# Fitting a minibinder to the chaperone SecB

A surface that mixes hydrophobic side chains, charges and exposed backbone poses a chemical problem: a binder must cover the greasy parts without leaving buried polar groups unpaired. Here that surface belongs to the protein-export chaperone SecB from Lactobacillaceae. All structures and binding outcomes below are computed, and none has been measured.

Target sequence: MTKDSKEKSRETVIKLVSYRVKDVSYHRYLSVSDYEKVDEDLKKPTINMQYGISEDAKHGKAEMSAHIVKPDQQQVGDITVVGFFDFRSDVTDFEQKKKLLAINGGAMLYPYLRATVSMVTALDNPDTTVLPTLNFVEQFEELNFKTTTSKFK

Starting binder, 94 residues forming three helices: GEERERRRVRRLEELLRRLFELERRIYRLARRGDRGEEYRRLVREFHRVILEQTEVRAQLYQNILPEDRELQEMEAFLQREMDRFREEQRRERQ

Predicted starting complex, target first:
């Protein structure tokens, strides 16, 4: 107990351990007529976020997907990044882990998704696509995201 | 502590402002069809700034609970900065 008698300092509650690009798909239609035949739902840009917590509850995973659309260039794309997280051992409440992952984890990983989208789109055309800023506290509360939490090994 | 976190918030703001300036410059060169050395240099710098932003955000968010008022204030601040940038971009492109 001697170390607990010292002033409590702020300690890492969740750590982004690693992140990587999971998938990239990018398509340019060669004619406006072919692009006009594309399903209207595929012409709506979206951001999707899915979260997982390991079976031993020590690790988290966030998977973020962006569907990007550039109608003036007849381009669509899908980019997915994944981040892996460790929880502090004294965070035992599952709902608190969900909040940490969706809010803190989301805010930590999202700039990497933004970077990846910008890099991919910058290779091909005069305009890069920059994803919007998101408020992850509001997003967690409003359910505008497709958010899923599951267990994984 | 608290002073280190305030310095990181200021750093994040600096990175956001730099990012907006770089985007603006890259956009102007791209519209002219100028994809030479200056364009490529700016694109590399743009991606470097985004990656530094990722690191600073990780440092800030790893030590704050989601219920903390400071986290909520920081999120609101960042959203306002981005909203201001988007408005400036919209006016410039008109």
């Amino acid at each position: 107990m001697t170390k607990d008698s010292k002033e409590k300092s702020r300690e890492t509650v969740i750590k982004l351990v690693s992140y990587r690009v999971k998938d990239v798909s990018y398509h340019r239609y060669l004619s406006v007529s072919d692009y006009e035949k594309v399903d209207e739902d595929l012409k709506k840009p979206t951001i999707n976020m899915q979260y997982g917590i390991s079976e031993d509850a020590k690790h988290g995973k966030a998977e973020m997907s962006a569907h990007i659309v550039k109608p003036d260039q007849q381009q669509v794309g899908d980019i997915t990044v994944v981040g892996f997280f460790d929880f502090r051992s004294d965070v035992t409440d599952f709902e608190q882990k969900k909040k940490l992952l969706a809010i803190n984890g989301g805010a930590m990983l999202y700039p990497y998704l933004r970077a990846t989208v910008s890099m991919v789109t910058a290779l091909d055309n005069p305009d890069t696509t920059v994803l919007p800023t998101l408020n992850f506290v509001e997003q967690f509360e409003e359910l505008n995201f497709k958010t899923t939490t599951s267990k994984f090994k | 502590g608290e002073e280190r976190e305030r310095r990181r918030v200021r750093r994040l703001e600096e990175l956001l402002r730099r990012l907006f300036e770089l985007e603006r410059r890259i956009y102007r060169l791209a519209r002219r069809g100028d994809r030479g050395e200056e364009y490529r240099r700016l694109v590399r710098e743009f991606h470097r700034v985004i990656l530094e932003q990722t690191e600073v955000r990780a440092q800030l968010y790893q030590n704050i609970l989601p219920e903390d008022r400071e986290l909520q204030e920081m999120e609101a601040f960042l959203q306002r900065e981005m909203d201001r940038f988007r408005e400036e971009q919209r006016r410039e492109r008109q």

Each round mutates the parent, the best design so far. Residues are the binder's unless marked as the target's.

## Helix 1 and the turn after helix 2

Problem 1. Glu23 in helix 1 rests against target Val130, and loop residue Pro66 against target Lys99, Leu100 and Ile103. What follows from p.Glu23Tyr with p.Pro66Leu?

Solution. The variant is a far poorer predicted binder, and the parent stays. It has no reliable placement on SecB. Losing proline's rigidity may matter, but neither mutation is tested alone.

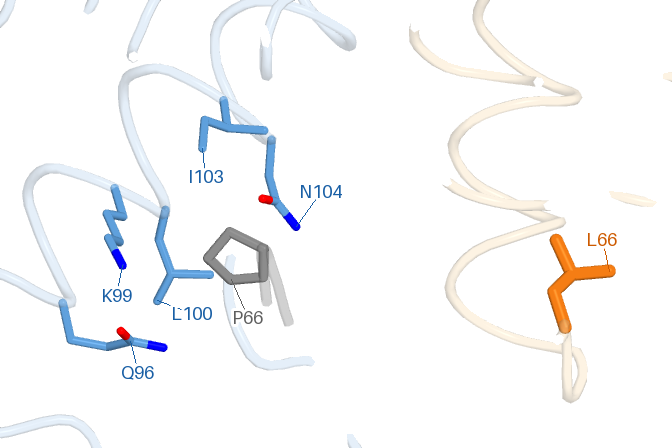
Mutation p.Pro66Leu near target Lys99, Leu100 and Ile103, with the old side chain gray, the new orange and target residues blue. In every panel, a dashed line is a polar contact in that particular model; the text follows the consensus of the predictions, so the two can differ.

Problem 2. Asn63, ending helix 2, touches target Arg10 and hydrogen-bonds to target Thr12. How does p.Asn63His fare alongside p.Glu23Ser, at the contact with target Val130?

Solution. It ranks far worse and is dropped. Its binding geometry is uncertain, so broken hydrogen bonds are only a possible cause.

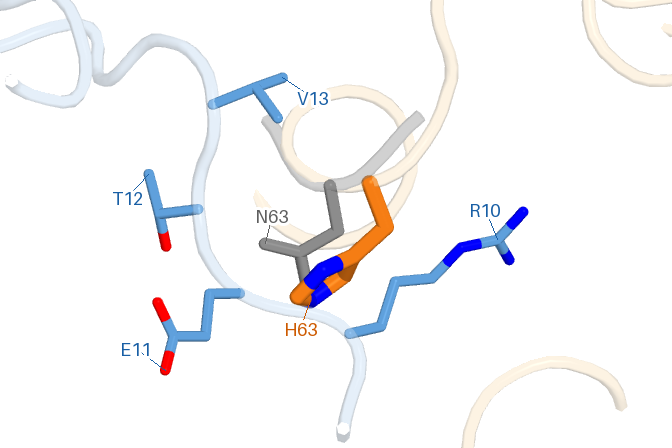
Mutation p.Asn63His beside target Arg10 and Thr12.

Problem 3. Ala30 in helix 1 grazes target Pro126. What if p.Ala30Ile accompanies p.Pro66Leu, at the loop's contact with target Lys99, Leu100 and Ile103?

Solution. A large predicted loss leaves the parent in place. No dependable complex emerges, and suspicion falls on Leu66, shared with round 1.

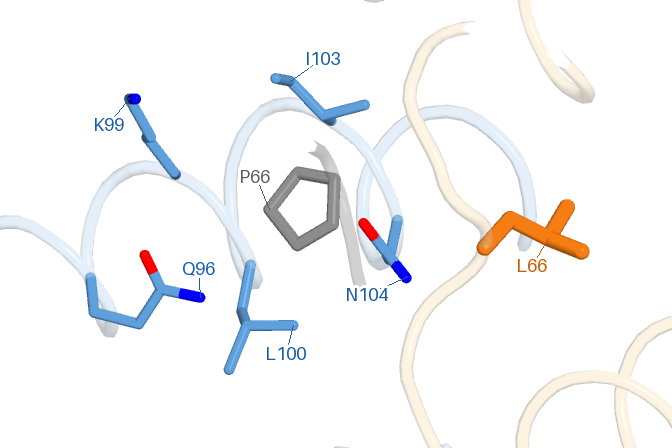
Mutation p.Pro66Leu facing target Leu100 and Ile103.

## The flanking helices

Problem 4. Leu19 in helix 1 makes no lasting target contact, while Arg86 in helix 3 skims target Val130 through Thr133. What do p.Leu19Ile and p.Arg86Val do?

Solution. They give a better predicted binder, which becomes the parent. Neither new residue holds a target contact, though Met82 now meets target Arg114. The benefit may be indirect and cannot be assigned to either mutation.

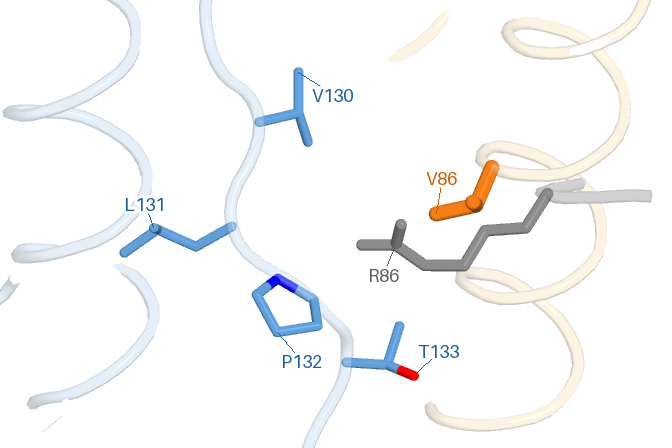
Mutation p.Arg86Val near target Val130 through Thr133.

Problem 5. Glu23 now only brushes target Val130, as Leu71 in helix 3 does target Ile103, Asn104 and Val137. How does p.Glu23Tyr with p.Leu71Trp rank?

Solution. It ranks far worse and is set aside. With no trustworthy placement, crowding by the aromatic rings remains a guess.

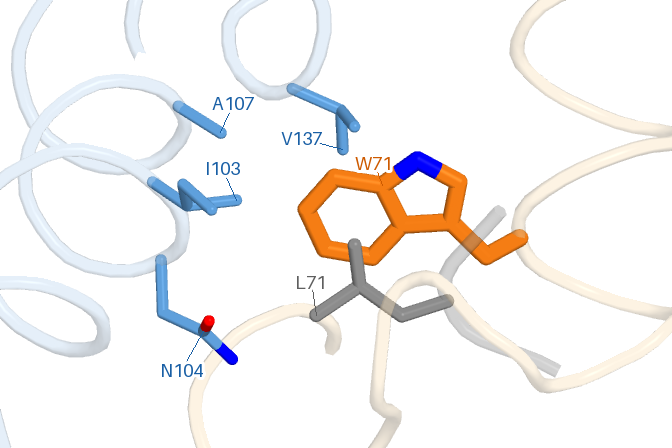
Mutation p.Leu71Trp near target Ile103, Asn104 and Val137.

## Helix 2 and its neighbors

Problem 6. Thr54 in helix 2 lies against target Tyr19. What is the effect of p.Thr54Asp?

Solution. It is predicted to stabilize the complex and is carried forward. Asp54 contacts target Pro111 and forms a salt bridge with target Arg114, a charge pairing that probably explains the gain. The binder shifts: Phe46 reaches target Val130, Ile50 meets target Arg114, and Arg57 hydrogen-bonds to the backbone of target Leu134. Contacts with target Met119 and Leu123 are lost.

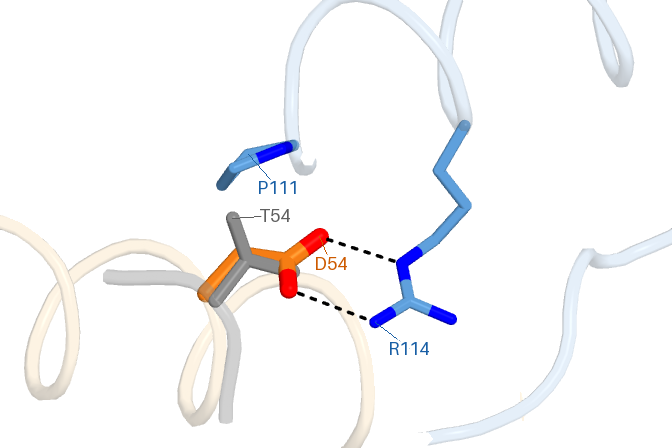
Mutation p.Thr54Asp with target Pro111 and Arg114.

Problem 7. Asn63 now lightly touches target Ser9 and Glu11 through Val13. Glu75 in helix 3 contacts target Val137, and its backbone hydrogen-bonds to target Asn135. What comes of p.Asn63Phe with p.Glu75Thr?

Solution. The predicted loss is large, so neither is kept. The interface is unresolved, though threonine's weak preference for helices could contribute.

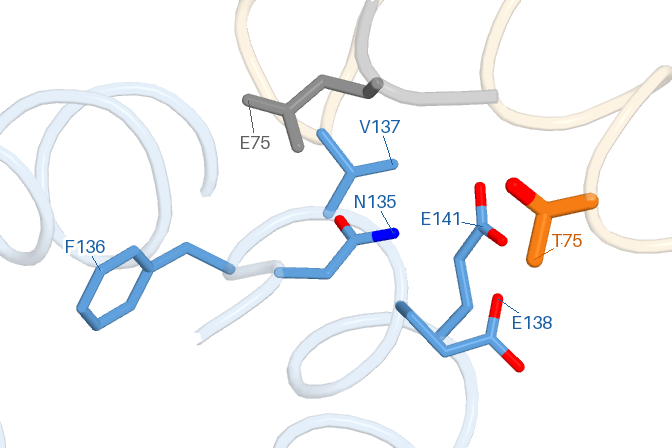
Mutation p.Glu75Thr beside target Asn135 and Val137.

Problem 8. Ile50 in helix 2 leans on target Arg114. Gln79 in helix 3 hydrogen-bonds to target Asn135 and touches target Glu138. How do p.Ile50Phe and p.Gln79Ile fare?

Solution. The pair ranks far worse, lacks a credible placement and is discarded. Phenylalanine may crowd target Arg114, and isoleucine's side chain cannot hydrogen-bond.

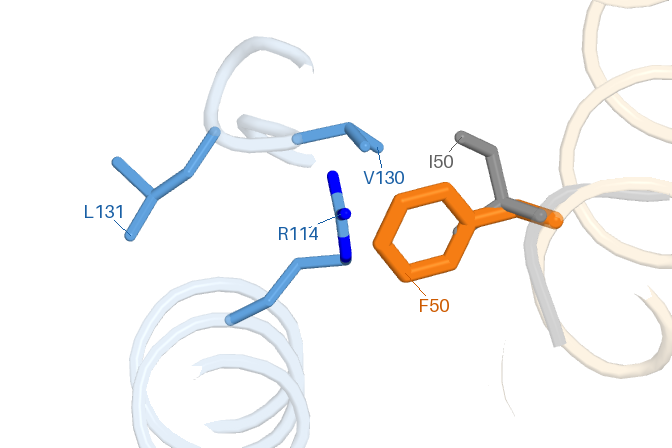
Mutation p.Ile50Phe near target Arg114 and Val130.

Problem 9. Arg4 in helix 1 has no persistent target contact, and the backbone of loop residue Ile64 hydrogen-bonds to target Asn104. What happens with p.Arg4Glu and p.Ile64Gly?

Solution. The parent stays, as this is a much poorer predicted binder with no settled position. Glycine might loosen the loop, but its effect is not isolated.

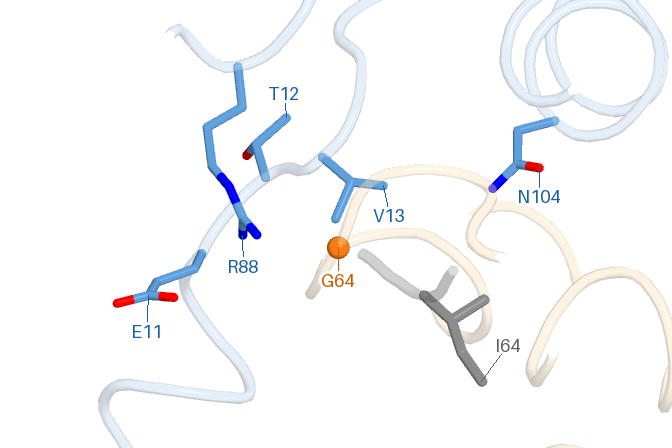
Mutation p.Ile64Gly near target Val13 and Asn104.

Problem 10. Asp54 touches target Pro111 and pairs with target Arg114, while Ala58, a turn along helix 2, meets target Met108. What do p.Asp54Thr and p.Ala58Asn bring?

Solution. They bring a large predicted loss and are dropped. Thr54 contacts target Pro111 and Tyr112, and Asn58 still meets target Met108. The binder shifts, parting Arg57 from target Leu134 and Phe136. The missing salt bridge probably matters, given round 6, and a polar amide against methionine may add to the cost.

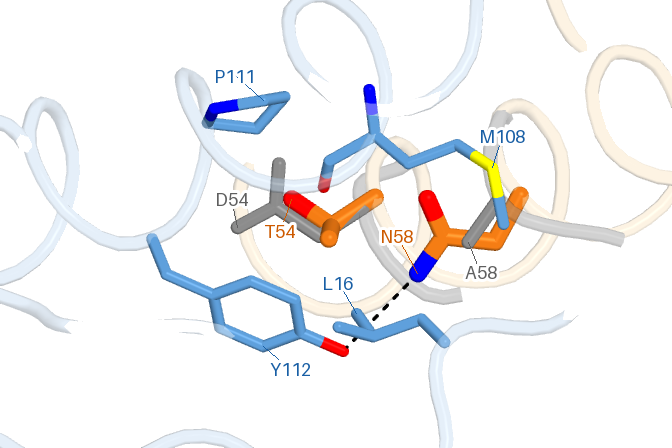
Mutations p.Asp54Thr and p.Ala58Asn with target Met108, Pro111 and Tyr112.

## The loop between helices 2 and 3

Problem 11. Ile64 hydrogen-bonds to target Asn104 through its own backbone. What does p.Ile64Asn do?

Solution. It is predicted to destabilize the complex greatly, and the parent is unchanged. There are no reliable contacts to explain why.

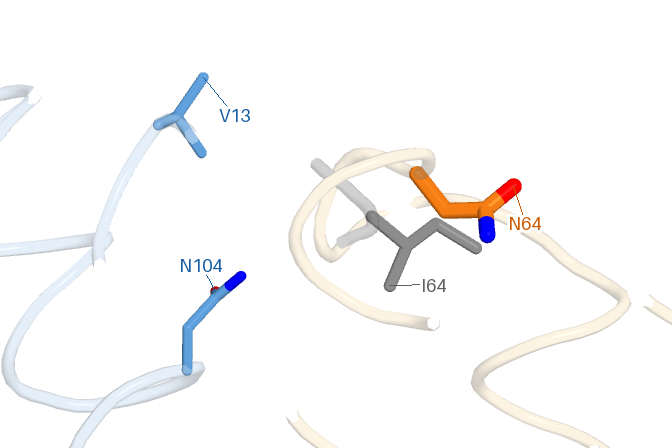
Mutation p.Ile64Asn beside target Val13 and Asn104.

Problem 12. Ile64 has that same backbone bond, and loop residue Asp68 now lacks a steady target partner. How does p.Ile64Asn with p.Asp68Ser compare with the parent?

Solution. It ranks better and becomes the parent. Asn64 keeps the backbone bond, and Ser68 has no lasting target contact. Pro66 gains contact with target Asn104, while Glu75 loses its bond to target Asn135. Adding Ser68 thus reverses the outcome of round 11, perhaps through loop shape, although the contacts do not explain it.

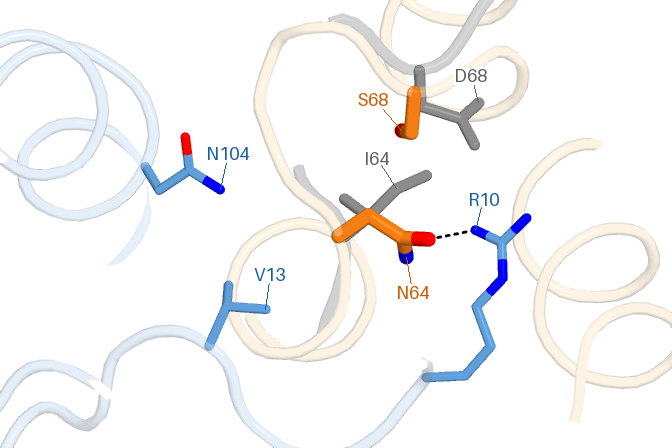
Mutations p.Ile64Asn and p.Asp68Ser with target Arg10, Val13 and Asn104.

## Along the binding face

Problem 13. Arg57 in helix 2 hydrogen-bonds to the backbone of target Leu134 and lies against target Phe136. Glu75 touches target Val137. What results from p.Arg57His with p.Glu75Ile?

Solution. The result is a far poorer predicted binder, which is not kept. Its placement is uncertain, but histidine may be too short to reach the target backbone.

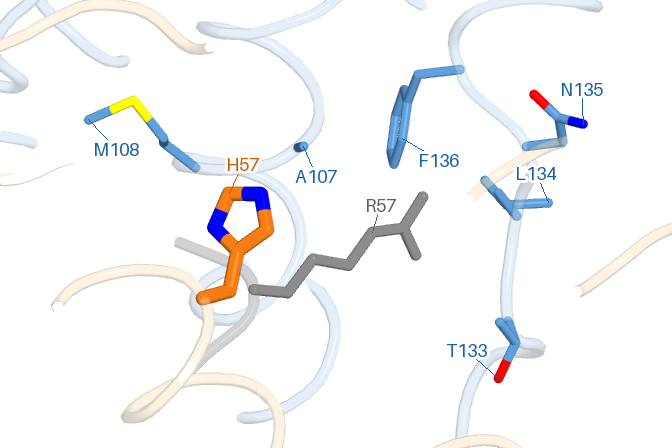
Mutation p.Arg57His near target Leu134 and Phe136.

Problem 14. Gln62 in helix 2 contacts target Thr12 and Met108 and pairs backbones with target Val13. What if p.Gln62Asn joins p.Arg57Trp, at the contact with target Leu134 and Phe136?

Solution. The variant ranks far worse, with no clear binding mode, and the parent remains. Losing Arg57 would fit both this round and round 13, though each includes another mutation.

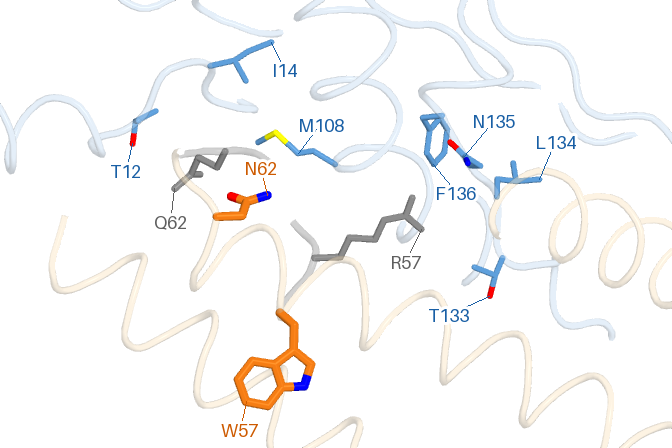
Mutations p.Gln62Asn and p.Arg57Trp with target Thr12, Met108, Leu134 and Phe136.

Problem 15. In the loop, Pro66 nestles against target Lys99, Leu100, Ile103 and Asn104. How does p.Pro66Asp fare?

Solution. A large predicted loss rules it out. No convincing complex is modelled. Since both Leu66 variants also rank far worse, proline's compact, rigid ring plausibly matters beyond its hydrophobicity.

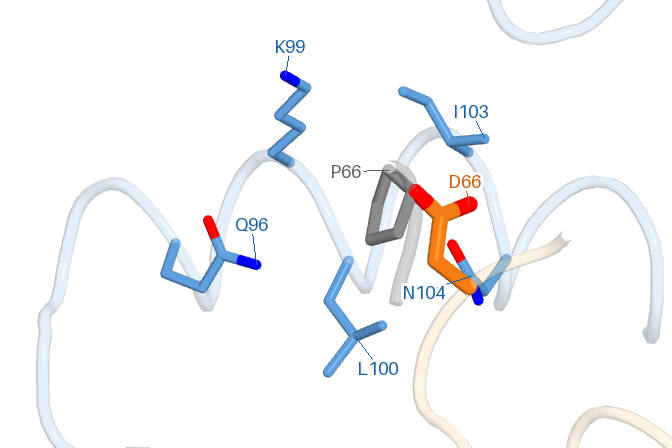
Mutation p.Pro66Asp facing target Lys99, Leu100, Ile103 and Asn104.

Problem 16. His47 in helix 2 sits against target Val130. What follows from p.His47Asn?

Solution. It is predicted to destabilize the complex severely and is dropped. The new contacts cannot be determined, but a small amide may cover valine less well than a ring does.

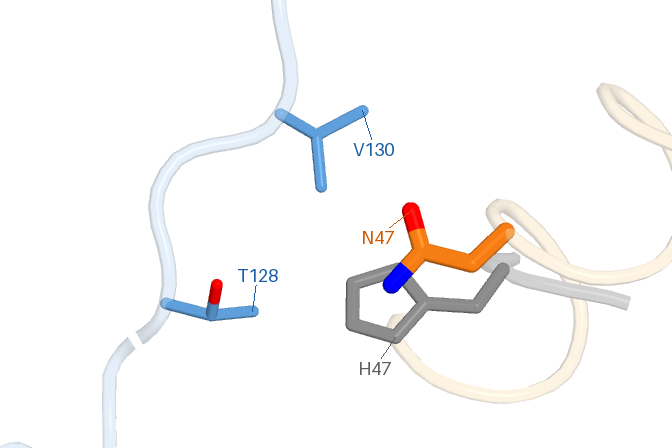
Mutation p.His47Asn beside target Thr128 and Val130.

## The whole interface

The best design comes from round 12 and ranks far better than the start. It carries p.Leu19Ile, p.Thr54Asp, p.Ile64Asn, p.Asp68Ser and p.Arg86Val, and its interface is modelled with confidence.

Final sequence: GEERERRRVRRLEELLRRIFELERRIYRLARRGDRGEEYRRLVREFHRVILEQDEVRAQLYQNNLPESRELQEMEAFLQREMDRFVEEQRRERQ

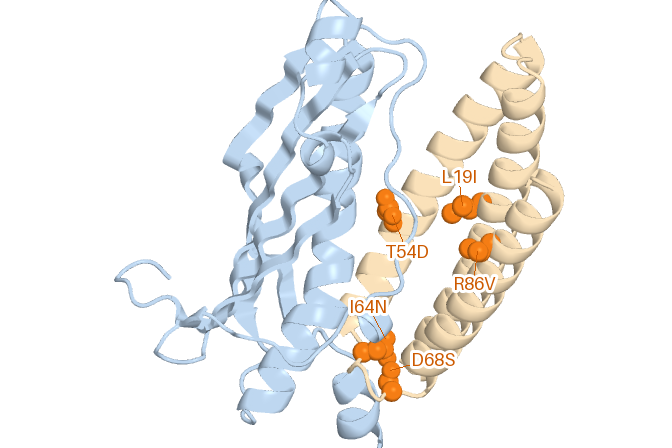
The final complex, with the target pale blue, the binder pale orange and side chains that differ from the start as orange spheres.

On helix 2, the predictions favor a carboxylate at position 54 opposite target Arg114 and histidine's ring at 47 against target Val130. Less directly, paired mutations support aliphatic Ile50, small Ala58 by target Met108, and long, hydrogen-bonding Arg57 reaching target Leu134.

Around the loop, they favor rigid Pro66 against target Leu100 and Ile103, and Asn64 when Ser68 accompanies it. The modelled interface also uses backbone hydrogen bonds from Tyr61 and Asn64 to target Asn104 and from Gln62 to target Val13, plus a salt bridge between Glu67 and target Lys99.

The predictions argue against replacing Pro66, shrinking His47 to asparagine, removing the charge at 54 or introducing Asn64 alone. More tentatively, they disfavor new aromatic bulk at positions 23, 50, 57, 63 and 71.